# Fitting a minibinder to a Butyrivibrio WXG100 protein

The surface covered by the binder ran along the target's helices and over a short connecting loop. It was largely hydrophobic, with a tryptophan and two phenylalanines toward one end and polar residues scattered along its length. The target was a WXG100 family type VII secretion target from an unclassified Butyrivibrio, and the binder was a helical miniprotein of 64 residues.

Target sequence: MKFNYQQTMQQAQNLEQLASDLRSKTKPAIGGVKDNLNAAWTGDSGKAFIRFLGEVESDMDAKAKYLKNVSDYLKKTAKKIKQAEEAAKRSAAGIS

Starting binder: MWIEDFEKKAKELKKKAKSELAKEMIEKAVRALKGFGKKGDPPKDPDKVVKAADKLIKLFEKYL

Computed backbone of the complex, before any changes:
């Protein structure tokens, strides 16, 4: 199995974009959902559902943090492997 | 009725979901709406509640 630097970096970028979308897209959209519910479902049940939406936000933040950490790990590892391969090529070329 | 229509749409959207996380979050939304709708005061405008919940699960399907 051959290491593919460009593919790994693209996968990492896709994870980072997903993490960004979870935070930057869902927060305003959940705000809109809360606004719609505020007038349509008053009382303790409506408040409980709005509290559930807060828990959803927290869960999405945790998932986004996880995806960002995986992305950072992939980038770091891919760069280390690429640097080692380039160093090995330079050593081989210098010998000849 | 208003919960049942949402439940049908959620079931279809769960099948389209790309990830287990999206499926899990759609299920959580269904359970929350059913639980609060059964025990609490019914909404003043159930159609608006369904529209808001429908928007929520579409967000899960699209971004998770």
């Amino acid at each position: 199995m051959k290491f593919n630097y460009q593919q790994t970096m693209q996968q990492a970028q896709n994870l980072e974009q997903l993490a960004s979308d979870l935070r930057s897209k869902t927060k305003p959209a959940i705000g809109g959902v809360k606004d719609n519910l505020n007038a349509a479902w008053t009382g303790d049940s409506g408040k409980a559902f709005i509290r559930f939406l807060g828990e959803v936000e927290s869960d999405m933040d945790a998932k986004a943090k996880y995806l960002k950490n995986v992305s950072d790990y992939l980038k770091k590892t891919a760069k280390k492997i690429k640097q080692a391969e380039e160093a090995a090529k330079r050593s081989a070329a210098g010998i000849s | 009725m208003w919960i049942e229509d949402f439940e049908k749409k959620a079931k279809e959207l769960k099948k389209k979901a790309k990830s287990e996380l999206a499926k899990e979050m759609i299920e959580k939304a269904v359970r929350a709406l059913k639980g609060f709708g059964k025990k609490g005061d019914p909404p003043k405008d159930p159609d608006k509640v369904v529209k808001a919940a429908d928007k929520l699960i579409k967000l899960f399907e699209k971004y998770l």

The structures were computed, and every statement about binding is a prediction drawn from a modeled interface, not a measurement. Each trial made swaps in the template, meaning the best design so far. Residues belong to the binder unless marked as the target's.

## Helix 3 and the pocket around target Trp41

Trial 1 changed Val49 to Ile and Leu59 to Phe, and the result was expected to be a far weaker binder. Both positions lay in helix 3, Val49 against target Leu37, Ala40 and Trp41, and Leu59 against target Ala29. Either larger side chain might have crowded the interface, but the variant could not be placed reliably enough to tell.

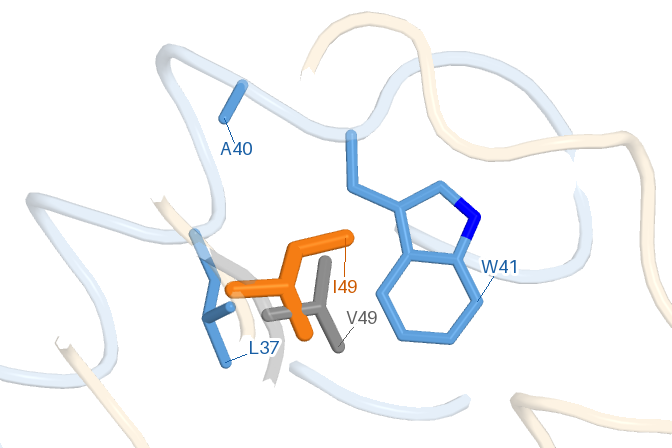
Val49 to Ile beside target Leu37, Ala40 and Trp41, with the old side chain gray, the new one orange and target residues blue. Here and below, any dashes link polar atoms that lie close in one sampled model; a bond that most other predictions lack is treated as absent in the text.

Trial 2 combined Phe36 to Ser, Pro43 to Trp and Ala52 to Trp. A far weaker binder was predicted. Phe36 in helix 2 had nestled among target Trp41, Ser45, Ala48 and Phe49, while loop residue Pro43 met target Trp41 and Ala52 in helix 3 met target Leu37. No dependable arrangement emerged, plausibly because one aromatic anchor was removed while bulky rings entered two small spaces.

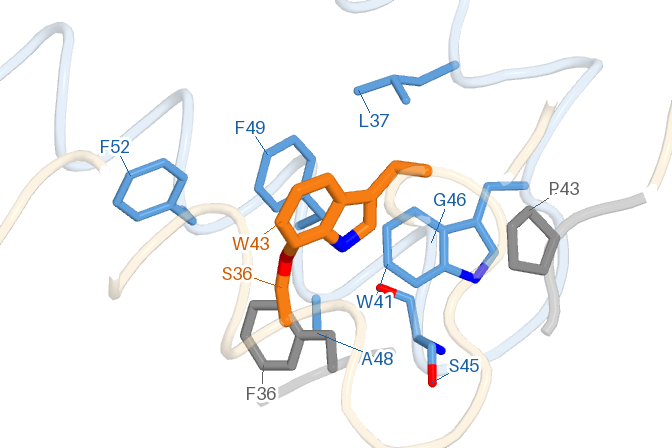
Phe36 to Ser and Pro43 to Trp, overlaid on the template near target Trp41, Ser45 and Phe49.

Trial 3 paired Ala32 to Glu with Leu59 to Phe. This design was expected to be a stronger binder and became the template. Where leucine had reached only target Ala29, Phe59 also lay against target Lys25, Thr26 and Met60. Glu32 in helix 2 kept alanine's contacts with target Phe49 and Phe52. The ring's wider coverage was a plausible source of the gain, though neither swap was tested alone. Its acceptance here also cast suspicion on Ile49 in trial 1.

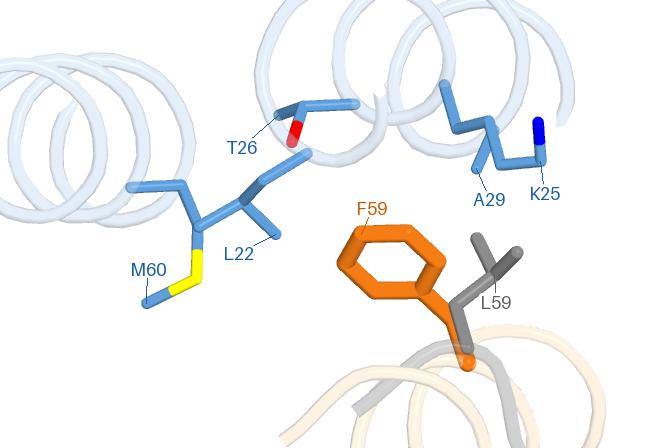
Leu59 to Phe among target Lys25, Thr26, Ala29 and Met60.

In trial 4, Met25 to Gln, Leu33 to Met and Lys48 to Met gave what was expected to be a weaker binder. Met25 in helix 2 had rested on target Val56, which the polar glutamine only grazed. Met33 retained target Trp41 and Phe49, and Met48 added target Asn36 to its contact with target Ala40. Elsewhere, Asp41 lost hydrogen bonds to the backbone of target Asp44 and Ser45, so the losses may have outweighed the new packing.

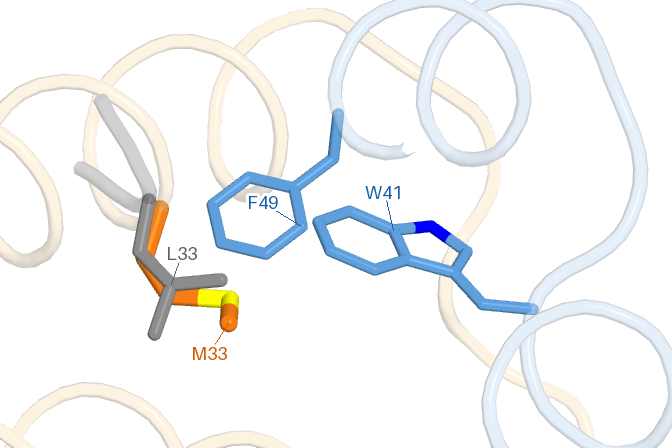
Leu33 to Met next to target Trp41 and Phe49.

## Position 59 and the side of helix 2

Trial 5 introduced Met25 to Val and Phe59 to Asp, and predicted binding became far weaker. The model offered no trustworthy complex. Aspartate put a charge where the ring had covered target Ala29 and Met60, and the shorter valine may have fallen short of target Val56.

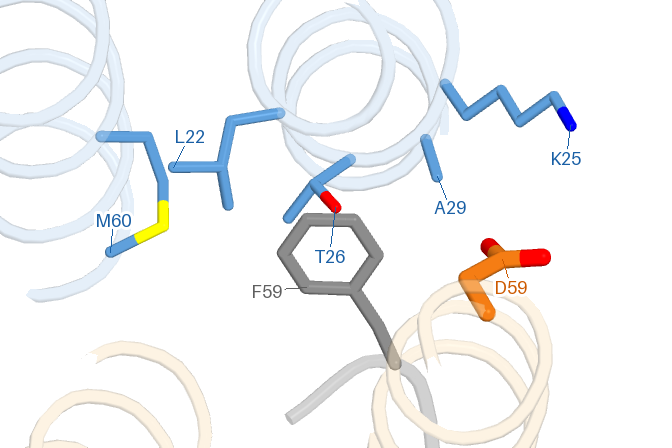
Phe59 to Asp facing target Lys25, Thr26, Ala29 and Met60.

Lys28 to Phe and Phe59 to Met made up trial 6, also expected to be a far weaker binder. Lys28 had leaned on target Phe52, but with the binder's placement uncertain, there was no evidence that a ring could stack there. Methionine kept position 59 hydrophobic, yet perhaps lacked the flat, rigid face that suited the patch.

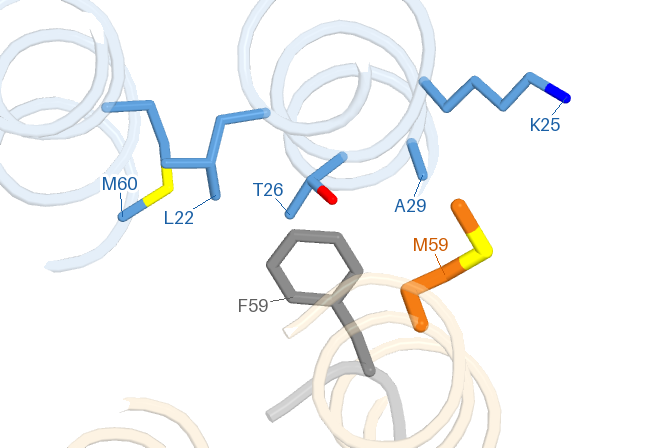
Phe59 to Met near target Leu22, Ala29 and Met60.

Trial 7 took Glu20 to Asn, Lys39 to Leu and Phe59 to Leu. The expectation was a far weaker binder. Glu20 had made no lasting contact and Lys39 had only brushed target Ser45, which made the lost ring the likeliest cause. No reliable complex confirmed this, and leucine had been tolerated in the starting design.

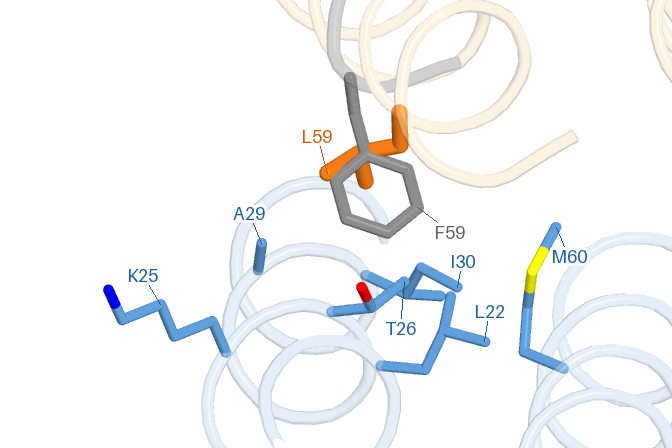
Phe59 to Leu beside target Lys25, Thr26, Ala29 and Met60.

## Around target Asn36 and Ala40

Trial 8 changed Gly37 to Ala and Ala52 to Gly. The variant was expected to be a far stronger binder, and both swaps were carried forward. Position 37 skimmed target Trp41 before and after, while Gly52 gave up packing on target Leu37 and only grazed target Val33 and Asn36. Nearby, however, Lys48 and Lys55 gained hydrogen bonds to target Asn36. Removing a methyl group may have let helix 3 settle closer, and alanine may have steadied helix 2, but their shares could not be separated.

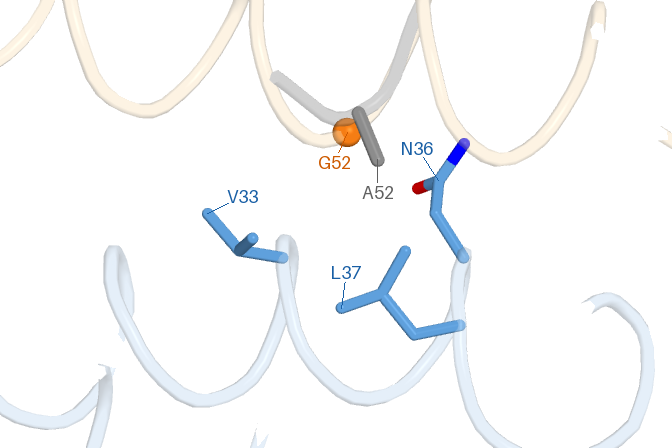
Ala52 to Gly opposite target Val33, Asn36 and Leu37.

Trial 9 applied Glu32 to Ala, Leu33 to Met and Gly52 to Ala, yielding a far weaker predicted binder. Ala52 pressed on target Leu37 and Phe49, and the binder shifted. Met33 kept only a faint touch on target Phe49, and positions 2, 33 and 36 all lost their packing on target Trp41. A new salt bridge from Glu24 to target Lys63 apparently could not repay that loosened grip.

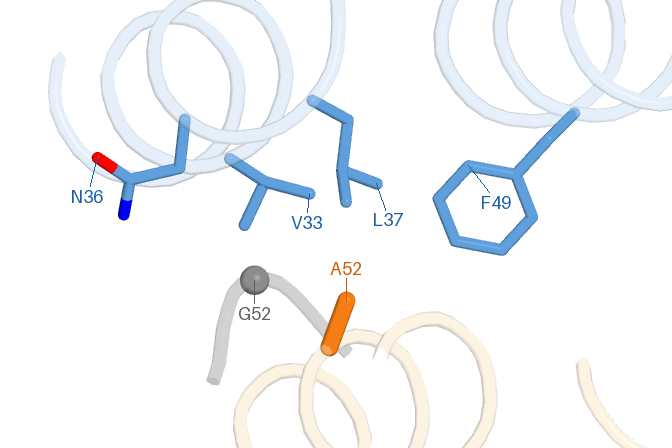
Gly52 to Ala with target Val33, Asn36, Leu37 and Phe49.

With Lys44 to Arg and Leu56 to Ala, trial 10 was expected to give a far weaker binder. Loop residue Lys44 had bonded to target Ala40 backbone to backbone, which arginine could in principle also do. Leu56 in helix 3 had packed against target Leu53, so a cavity left by alanine seemed the likelier problem, although the complex was too uncertain to show it.

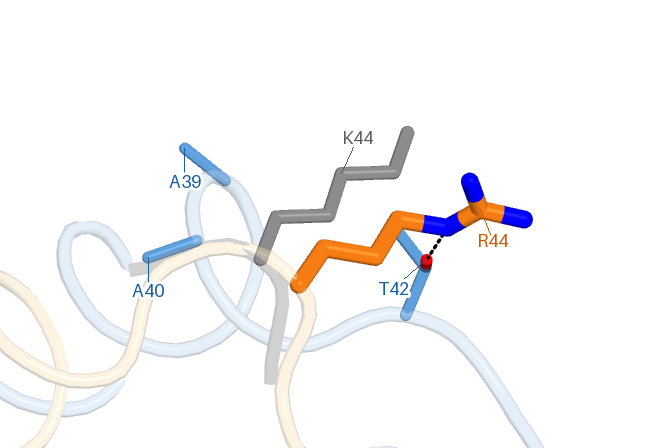
Lys44 to Arg beside target Ala39, Ala40 and Thr42.

## The edge at target Lys63

Trial 11 brought together Leu21 to Val, Gly40 to Ser and Lys51 to Gly. Expected to be a stronger binder, it became the template. Val21 in helix 2 met target Lys63 as leucine had, position 40 still had no steady partner, and position 51 still just brushed target Asn36. Phe60 gained packing on target Met60, but the contacts at the swapped positions did not explain the improvement.

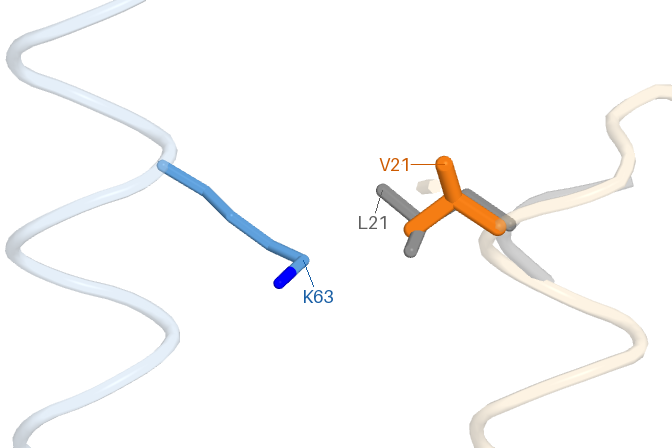
Leu21 to Val next to target Lys63.

Trial 12 changed Val21 to Glu, Pro42 to Ser and Val49 to Glu, and a far weaker binder was expected. The binder adopted a different placement, with Glu49 against target Leu18 and neither Glu21 nor Ser42 in steady contact. Val49 had sat on target Ala40 and Trp41, a nonpolar setting where burying a charge was probably costly.

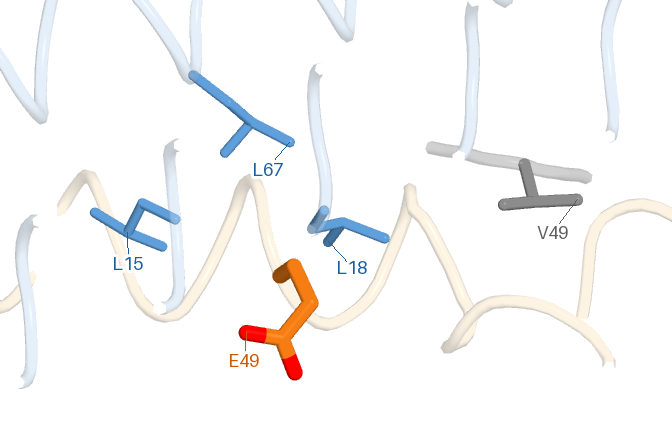
Val49 to Glu near target Leu15, Leu18 and Leu67, with the template overlaid on the variant.

## The binder's loop and its flanking helices

In trial 13, the swaps were Phe36 to Met and Ala37 to Ile. Predicted binding was far weaker, with no convincing fit. Methionine may have been a poor substitute for a ring lying against target Trp41, Ala48 and Phe49, and branched isoleucine may have crowded that tryptophan.

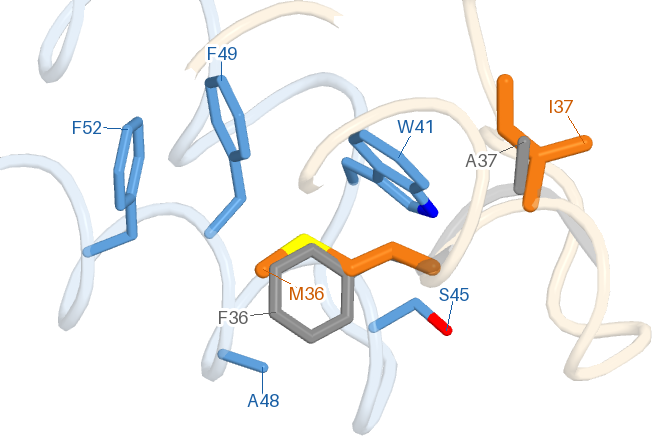
Phe36 to Met and Ala37 to Ile around target Trp41, Ala48 and Phe49.

Trial 14 tested Pro43 to Leu with Lys55 to Leu, a design expected to be a far weaker binder. Its position on the target was unresolved. Proline had probably stiffened the loop against target Trp41, and a leucine side chain could not replace lysine's hydrogen bond to target Asn36.

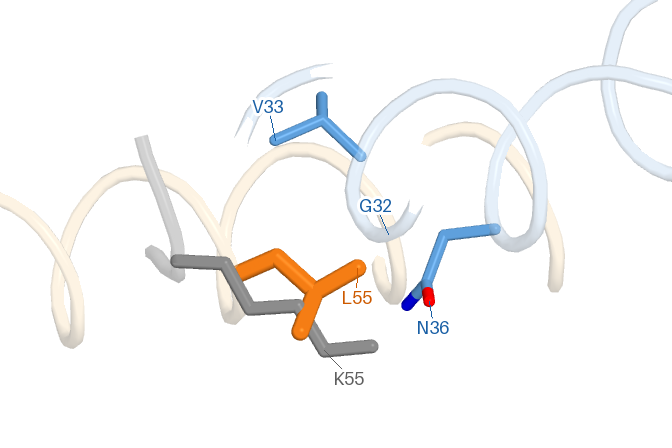
Lys55 to Leu, overlaid on the template beside target Gly32, Val33 and Asn36.

Asp41 to Val, Phe60 to Trp and Leu64 to Phe followed in trial 15, and the prediction was again a far weaker binder. Asp41 had hydrogen bonded to target Ser45 and the backbone of target Asp44, a role valine's side chain could not fill. Phe60 and Leu64 had both met target Met60, where larger rings may not have fitted. No credible complex distinguished these explanations.

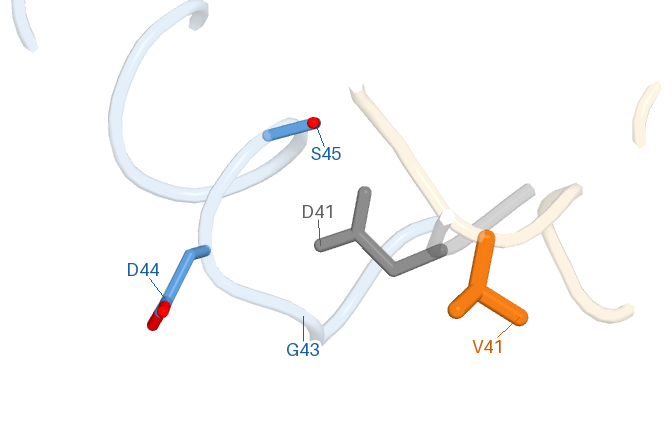
Asp41 to Val, overlaid on the template at target Gly43, Asp44 and Ser45.

## Helix 3 and the polar contacts

Trial 16 changed Lys28 to Arg and Phe59 to Ser. This was expected to be a far weaker binder, and it found no settled placement. Arginine preserved the charge and long chain beside target Phe52, whereas little serine presumably left the patch around target Ala29 uncovered.

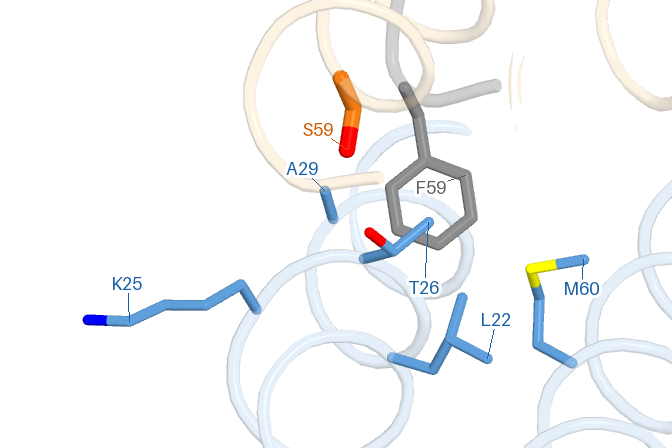
Phe59 to Ser facing target Lys25, Thr26, Ala29 and Met60.

Trial 17, with Asp41 to Asn and Leu56 to Met, produced a far weaker predicted binder. Although both swaps were chemically mild, the complex became uncertain. Aspartate's charge may have mattered at the backbone of target Asp44 and Ser45, where a helix began, or target Leu53 may have needed leucine's branched shape opposite it.

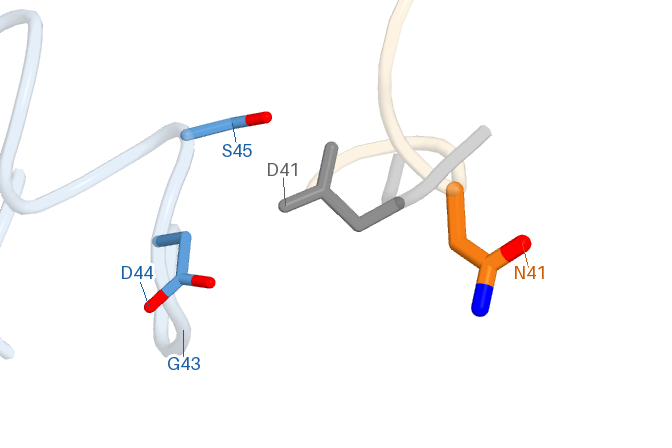
Asp41 to Asn beside target Gly43, Asp44 and Ser45.

Lys55 to Arg and Phe59 to Val were combined in trial 18, and a far weaker binder was expected. No new contacts could be trusted. Valine was probably too short to span target Lys25 and Met60, and arginine may have altered the hydrogen bond to target Asn36.

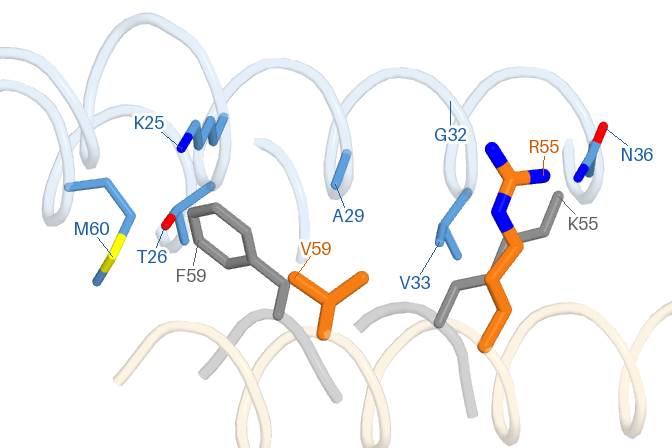
Phe59 to Val and Lys55 to Arg along target Lys25, Ala29, Asn36 and Met60.

## Position 36 and the binder's tail

Trial 19 swapped Phe36 to Tyr and Leu64 to Asp. It was expected to be a far weaker binder, and its placement remained doubtful. Tyrosine brought a hydroxyl to the cluster of target Trp41, Ala48 and Phe49, while aspartate put a charge where leucine had covered target Leu22 and Met60. Either polar group could have been hard to bury.

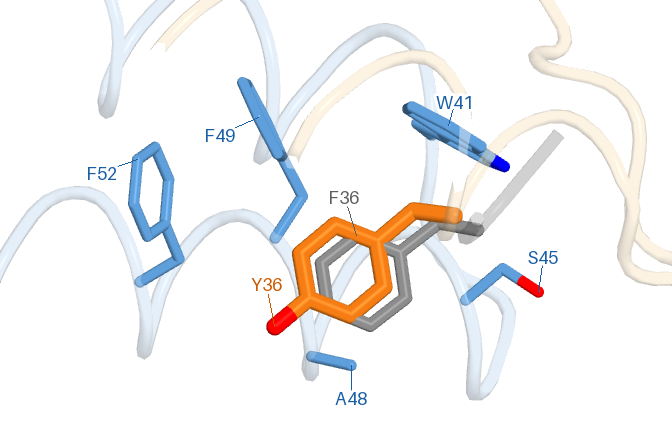
Phe36 to Tyr among target Trp41, Ser45, Ala48 and Phe49.

## The whole interface

The best design came from trial 11 and was expected to be a far stronger binder than the start. It carried Leu21 to Val, Ala32 to Glu, Gly37 to Ala, Gly40 to Ser, Lys51 to Gly, Ala52 to Gly and Leu59 to Phe.

Final binder: MWIEDFEKKAKELKKKAKSEVAKEMIEKAVRELKGFAKKSDPPKDPDKVVGGADKLIKFFEKYL

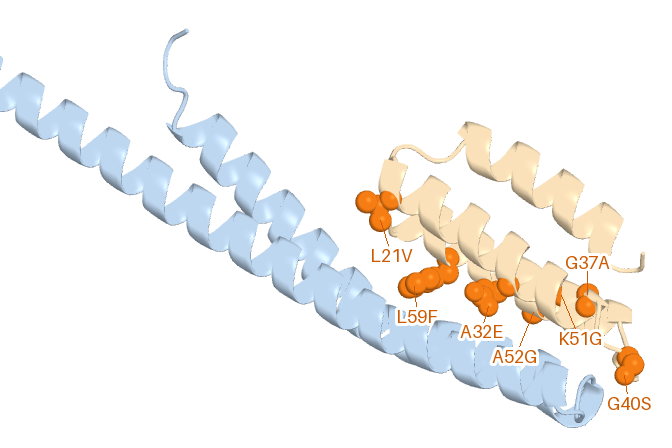
The final complex, with the target pale blue, the binder pale orange and side chains that differ from the start as orange spheres.

The predictions favored a hydrophobic enclosure for target Trp41, built from Trp2, Leu33, Phe36, Pro43 and Val49. Along the target's helices they favored the nonpolar Met25, Leu56, Phe60 and Leu64, with a phenylalanine at position 59 spanning target Lys25, Thr26, Ala29 and Met60. The preferred polar anchors were Asp41 at target Asp44 and Ser45, loop backbone bonds to target Ala40, and Lys48 and Lys55 at target Asn36, with a tiny Gly52 between them.

Because swaps always came in groups, the lessons for single positions remained inferences. The predictions disfavored designs that replaced Phe36, Asp41, Leu56 or Phe59, even with similar residues, as well as those that added bulk at positions 49 or 52 or put acidic side chains at the nonpolar positions 49, 59 or 64.